The target is a flavodoxin-like domain-containing protein from Bacillota.

Target sequence: MQIYYFSRTGRSKKIAEQLAERYETTARKIDDHRDWLGKVNYMKAGAMAMSGKMVPADYEKPDPDQKIVVVFPLWASTMPPAVKTFVTEIGSGKITAVVTSLGSTLRKRDDFAKVIDLVGDQLEAPEI

Starting minibinder sequence: SKEEDKKDEKEILKLVKEGVKTKDFAKAAKKAAKILKKKDPEFVKKVLKEIEDKAKKAGNKPALFIWALITIALN

The two are predicted to dock like this:
């Protein structure tokens, strides 16, 4: 099992770390080299999410023969730009998506092997 | 309560309208998200959908932008 995450505020990172501990593996970052916490970058995140933009992302190359789990938050009911890049490059059909939100749902769910919705402010890692 | 939910919903919609008028998009979104963080996920889902649907029907791109910023602030 290979666990990847993208996180702005740490909520999705925490879930990925709990999954990694449970399944005796590591949580691997999907890194776009951007600080999304600042006001300017927060505004850019909003604009990019609405336009469906992708951004370059760095990540450890997954083993194609092992299960891939990606933990990410929802931005405007869709994937963050770096997660879009990861999913496009790896292929959504190989990916179990673990989606964190306080009340949103992923609009486009097709093509994922599985989608697990984690909704609320106090989330625990799901069974995979 | 239902009365608190109605009051909070009205305040959130007011914050979005004010944010469109003043162009203080991030401020409006963060204030709305602060209210929503205290509410149940079902209330959050309802209010987010209402903002999105109203903004899309009216062609109100600034309101839709505030909606996107709210969703990010909640995550």

Every structure and effect described here comes from computer predictions, not from measurement.

Taken on its own, K56R appears binding-neutral in the prediction, so the parent, meaning the best design so far, remains the starting sequence. K56, in the binder's third helix, lies near the target's R107. Arginine is positive like lysine, so the pairing of like charges persists.

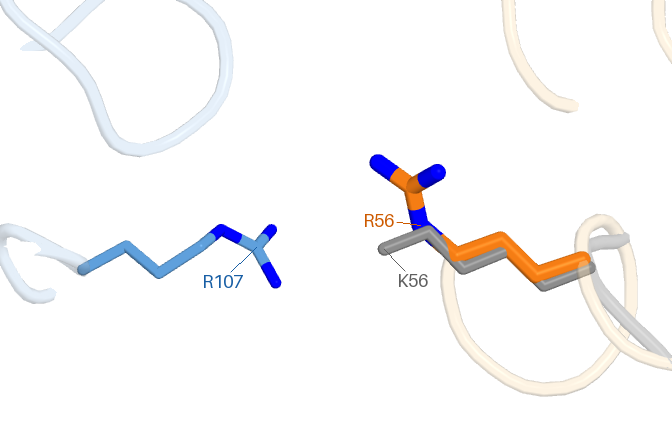
K56R beside target R107, with the old side chain in gray, the new one in orange and the target in blue. In every panel, a dashed line is a polar contact in that particular model; the description keeps to bonds found in a majority of the models.

Where L69F is made, the binder's predicted affinity slips. In the fourth helix, L69 rests against target Y42 and M43, and its backbone hydrogen-bonds to Y42. Phenylalanine also reaches target G46, but the hydrogen bond disappears, as does the contact between binder A73 and target Y42. The ring may be too bulky for the helix to sit as before, and leucine stays.

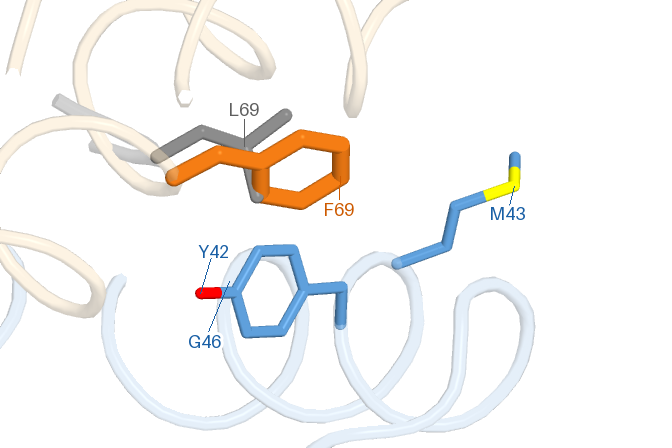
L69F with target Y42, M43 and G46.

A29Y is predicted to weaken affinity for the target. A29, in the binder's second helix, only grazes target Y42. Tyrosine makes fuller contact, but binder A26 and K30 both lose their hold on that ring. Despite some gains along the fourth helix, the larger side chain seems to displace useful neighbors, and the mutant is dropped.

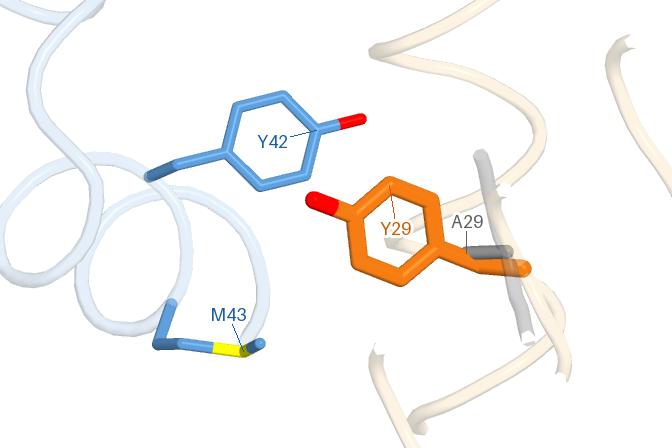
A29Y with target Y42 and M43.

Of the parent and the L74I mutant, the better predicted binder is the mutant. Both isomers, in the binder's C-terminal loop, lie against target L102. The difference shows next door, where binder N75 gives up contact with target P73 and hydrogen-bonds to the backbone of L102. Branching closer to the main chain may reposition the tail. L74I is carried forward.

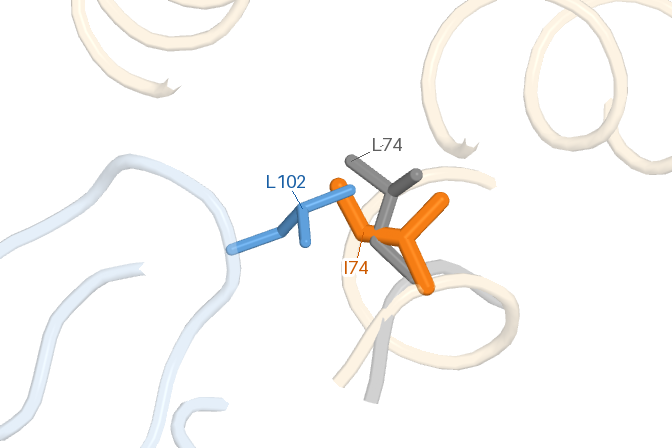
L74I beside target L102.

With A26E in the binder, the computed verdict on binding is steady. This second-helix position keeps its contacts with target K39 and Y42, and glutamate adds a salt bridge to K39. Surface ion pairs often gain little because water already solvates both charges well, which may be the case here. The parent keeps alanine.

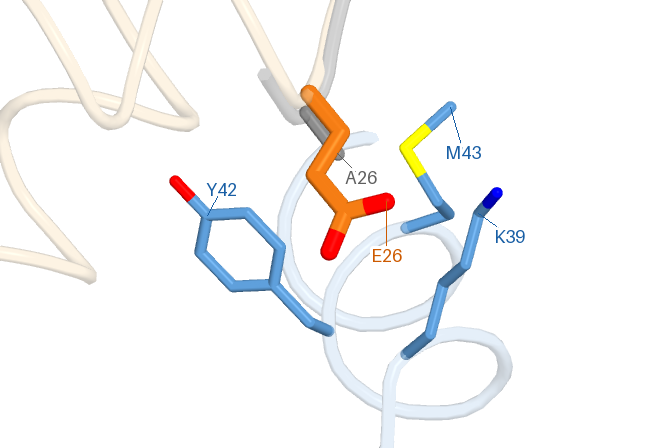
A26E with target K39, Y42 and M43.

By itself, I72W appears to disfavor binding in the model. I72, in the fourth helix, nestles among target R8, Y42, A45 and W75. Tryptophan keeps those partners and reaches target W36, and new hydrogen bonds form near the binder's tail. However, binder L69 loses its backbone bond to Y42, and binder A26 parts from target K39. As with L69F, extra bulk may disturb the surrounding fit, so isoleucine remains.

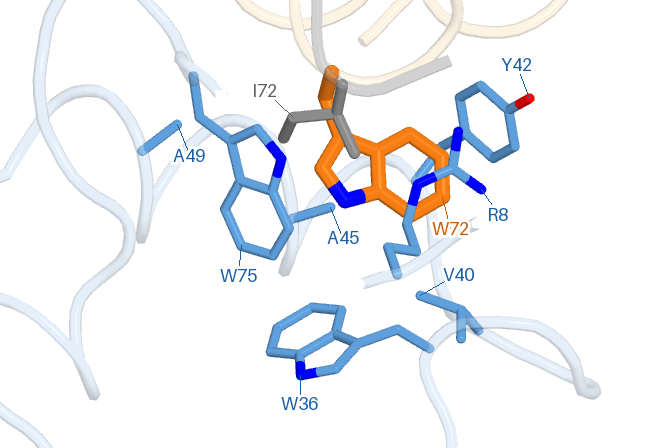
I72W among target R8, W36, Y42, A45 and W75.

When K56Y is made, modelled affinity is preserved. Tyrosine removes the positive charge near target R107 but finds no lasting contact of its own. Together with K56R, this suggests that the apparent repulsion costs little, and the change is not kept.

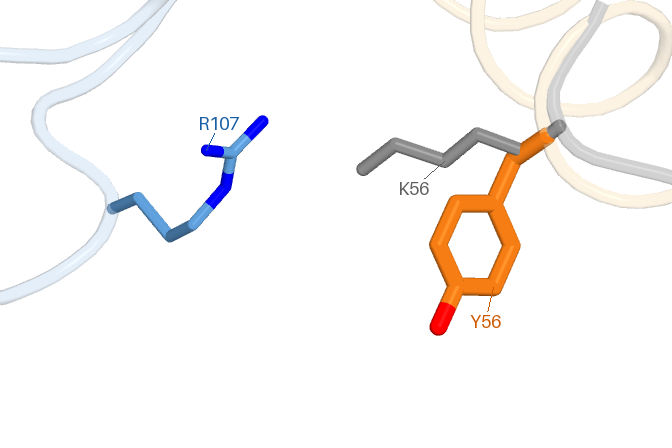
K56Y near target R107.

F65H is expected to improve affinity for the target. F65, in the fourth helix, covers M43, G46, A47 and M50 along a target helix. Histidine covers the same patch and adds hydrogen bonds to the backbone of M43 and A47. Binder A68 and L69 now meet target G46, and binder D24 forms a salt bridge with target K39. Glycine leaves a helix's backbone exposed, so a smaller ring with polar nitrogens plausibly suits this surface. The mutant becomes the parent.

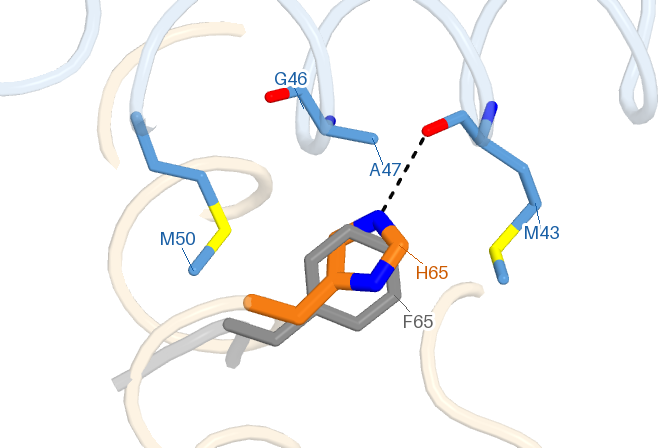
F65H with target M43, G46, A47 and M50.

Between the parent and the V47T mutant, neither is predicted to bind better. Threonine resembles valine in shape but carries a hydroxyl, and at this third-helix position neither residue consistently touches the target. The parent is unchanged.

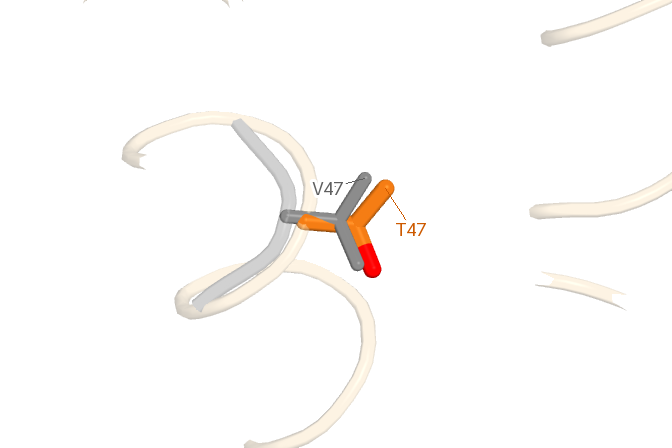
V47T, with no target residue close enough to draw.

For L36E, the verdict is that predicted binding worsens greatly. L36, in the second helix, only brushes target L102, yet the mutant cannot be placed reliably on the target. So small a contact does not explain the loss. Leucine may instead support the binder's own hydrophobic core, where a charge would be costly. The change is discarded.

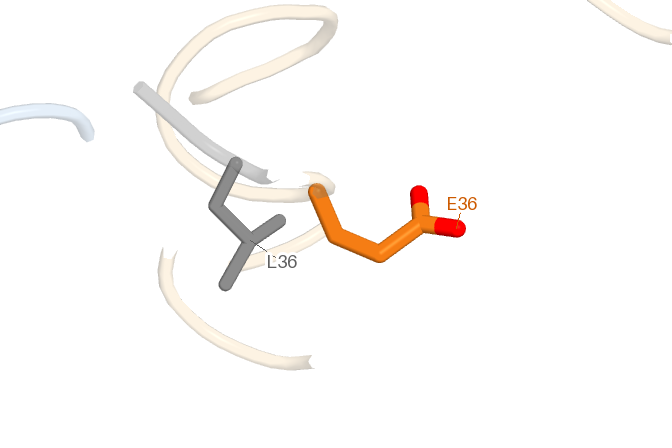
L36E laid onto the parent's pose, with no target residue close enough to draw.

Considered alone, E50K appears to have no effect on computed binding. It reverses a charge in the third helix, but neither glutamate nor lysine has a regular partner on the target, which probably explains the indifference. E50 stays.

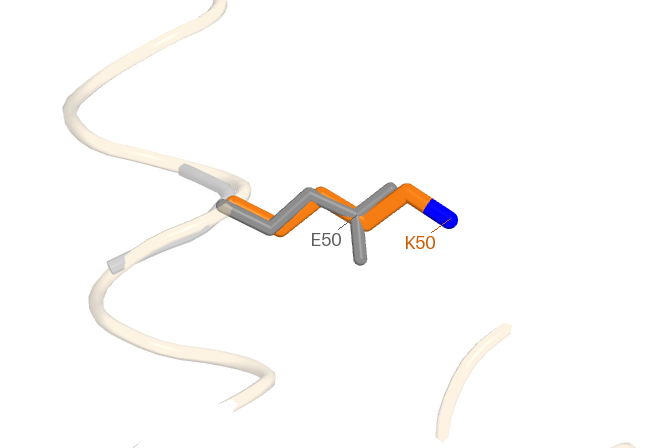
E50K, with no target residue near enough to show.

With V44K, the binder's predicted affinity falls. V44, in the third helix, sits against L102 and G103 in a target loop. Lysine retains L102 and forms a salt bridge with target D121, but loses G103. A compact nonpolar side chain seems to be worth more here than a flexible ion pair, and valine is retained.

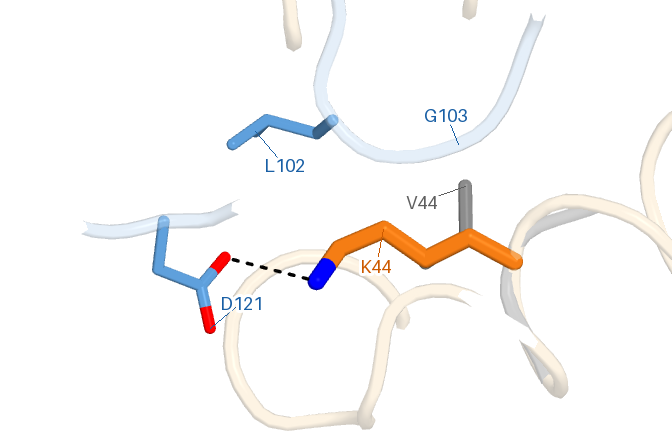
V44K with target L102, G103 and D121.

T71Y leaves predicted affinity for the target as it is. T71, in the fourth helix, touches target A76 and hydrogen-bonds to its backbone. Tyrosine spreads across target L74, W75, A76, S77 and S104, and bonds to S104 instead. Elsewhere, binder K45 gains a backbone bond to target G103, while binder N75 loses its own to target T9. Gains and losses may cancel, and the parent keeps threonine.

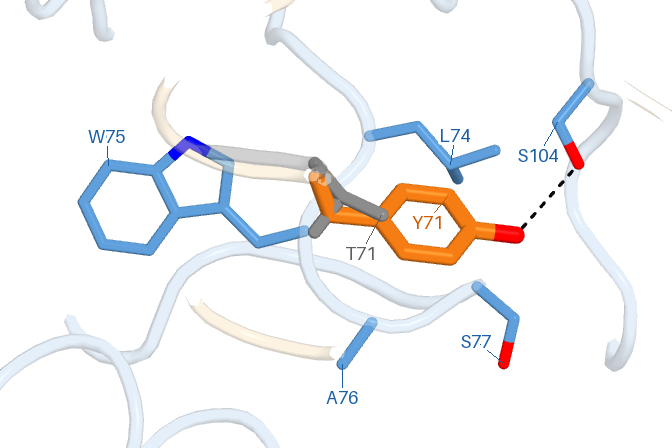
T71Y with target L74, W75, A76, S77 and S104.

Of the parent and the L48K mutant, the parent is by far the better predicted binder. L48, in the third helix, makes only glancing contact with target S104, and with lysine there the prediction yields no trustworthy bound arrangement. As with L36E, a plausible cause is a charge disrupting the packing between the binder's helices, though the contacts cannot establish that. Leucine stays.

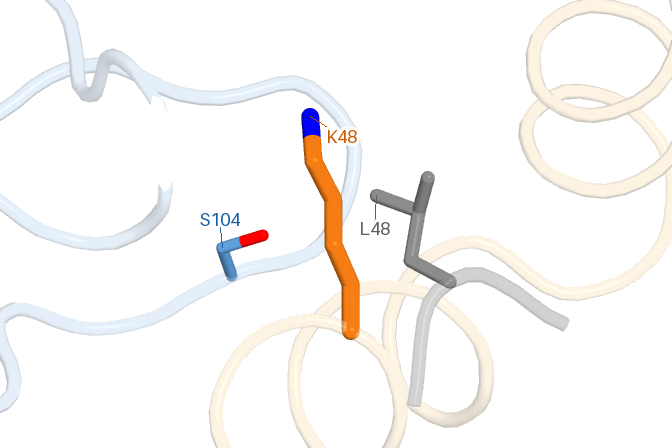
L48K laid onto the parent's pose, near target S104.

The modelled binding verdict on L64W is no change. Leucine at this fourth-helix position leans on target M50, and tryptophan does the same without finding another partner. There seems to be room for the larger side chain but no reward, so it is not adopted.

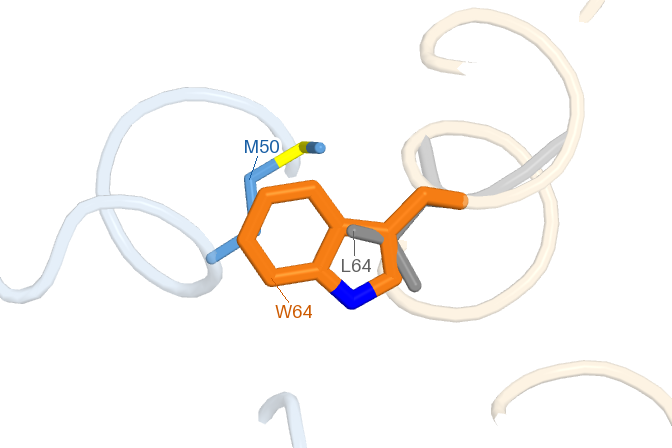
L64W beside target M50.

On its own, T71R appears to disfavor predicted binding strongly. The parent's threonine bonds to the backbone of target A76, whereas the mutant's placement is too uncertain for its contacts to be read. Since tyrosine is tolerated here, neither size nor loss of that bond is likely to be the whole cause. Burying a positive charge against uncharged target loops is a more plausible problem. T71 remains.

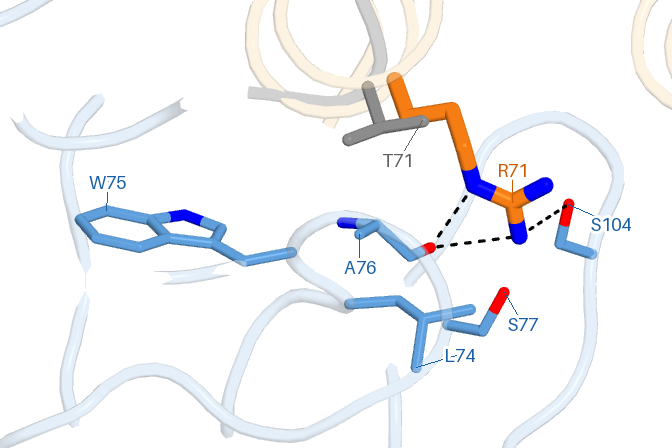
T71R laid onto the parent's pose, with target L74, W75, A76, S77 and S104.

Where N75Q is introduced, computed affinity declines. The binder's terminal asparagine hydrogen-bonds to the backbone of target L74 and L102 and touches S101. Glutamine, longer by a methylene, keeps the L74 bond but trades L102 and S101 for contact with target P73 and a backbone bond to target R11. The shorter amide may match the spacing of this site better, and it is kept.

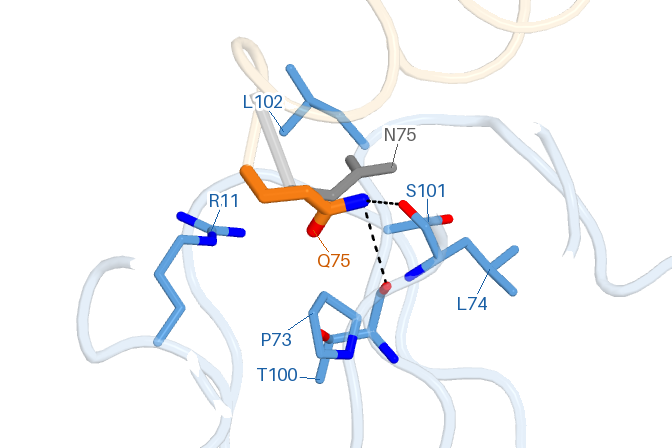
N75Q with target R11, P73, L74, T100, S101 and L102.

I74Y improves the binder's predicted affinity for the target. Isoleucine in the tail lies against target L102, while tyrosine leaves it and only skims target T9 and R11. Binder A73 gains a backbone bond to target R8 and contact with Y42, and binder K37 meets target D121, though binder N75 loses its links to target T9, S101 and L102. The tyrosine's own contacts do not explain the gain, which may come from a resettling of the tail. The change is carried forward.

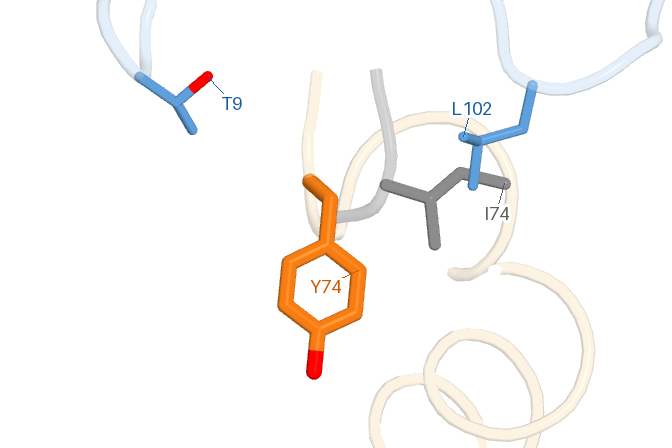
I74Y with target T9 and L102.

Comparing the new parent with the K30V mutant, the prediction favors neither. Both side chains, in the second helix, rest against target Y42. This suggests that lysine contributes through its hydrocarbon stem more than its charge, a role valine can also fill. The parent stands.

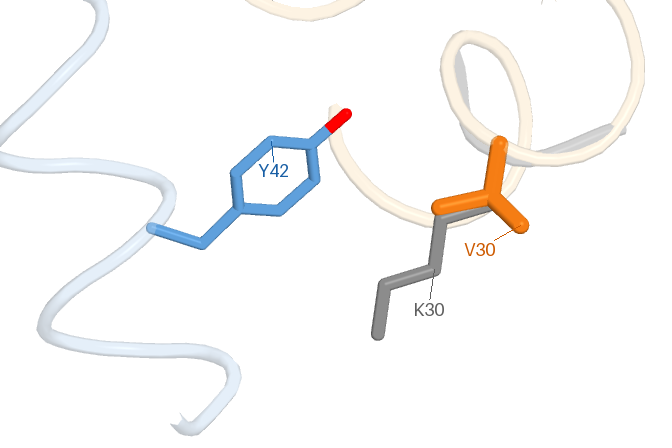
K30V beside target Y42.

The best design overall carries F65H+L74Y relative to the start, with position 74 having passed through isoleucine. It is predicted to bind far better than the starting design, and its interface is modelled with confidence.

Final sequence: SKEEDKKDEKEILKLVKEGVKTKDFAKAAKKAAKILKKKDPEFVKKVLKEIEDKAKKAGNKPALHIWALITIAYN

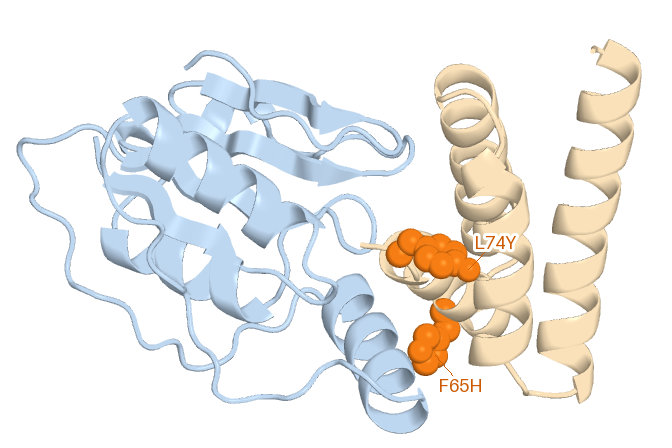
The final complex, with the target in pale blue, the binder in pale orange and the side chains of F65H+L74Y as orange spheres.

The predictions favor a binder whose fourth helix fits closely along the target helix from Y42 to M50 and beside the target loop at W75 and A76. On the binder, that means a small hydrogen-bonding ring at 65, aliphatic side chains at 69 and 72, and an uncharged residue at 71, where threonine and tyrosine both serve. Binder F25, A26 and K30 flank this patch around target Y42 and M43, with position 29 best left small, while compact, nonpolar V44 covers target L102 and G103. In the binder's tail, tyrosine is the preferred residue of those tried at 74, and asparagine at 75 supplies hydrogen bonds to the target's backbone.

The predictions disfavor large aromatics at binder positions 29, 69 and 72, lysine at 44 and a longer amide at 75. They penalize most heavily the charges tried at 36, 48 and 71, even though the leucines at 36 and 48 hardly meet the target. The changes tried at 26, 30, 47, 50, 56 and 64 make little difference. An added salt bridge or a broader contact does not by itself raise predicted affinity here, so each gain is best weighed against what neighboring residues lose.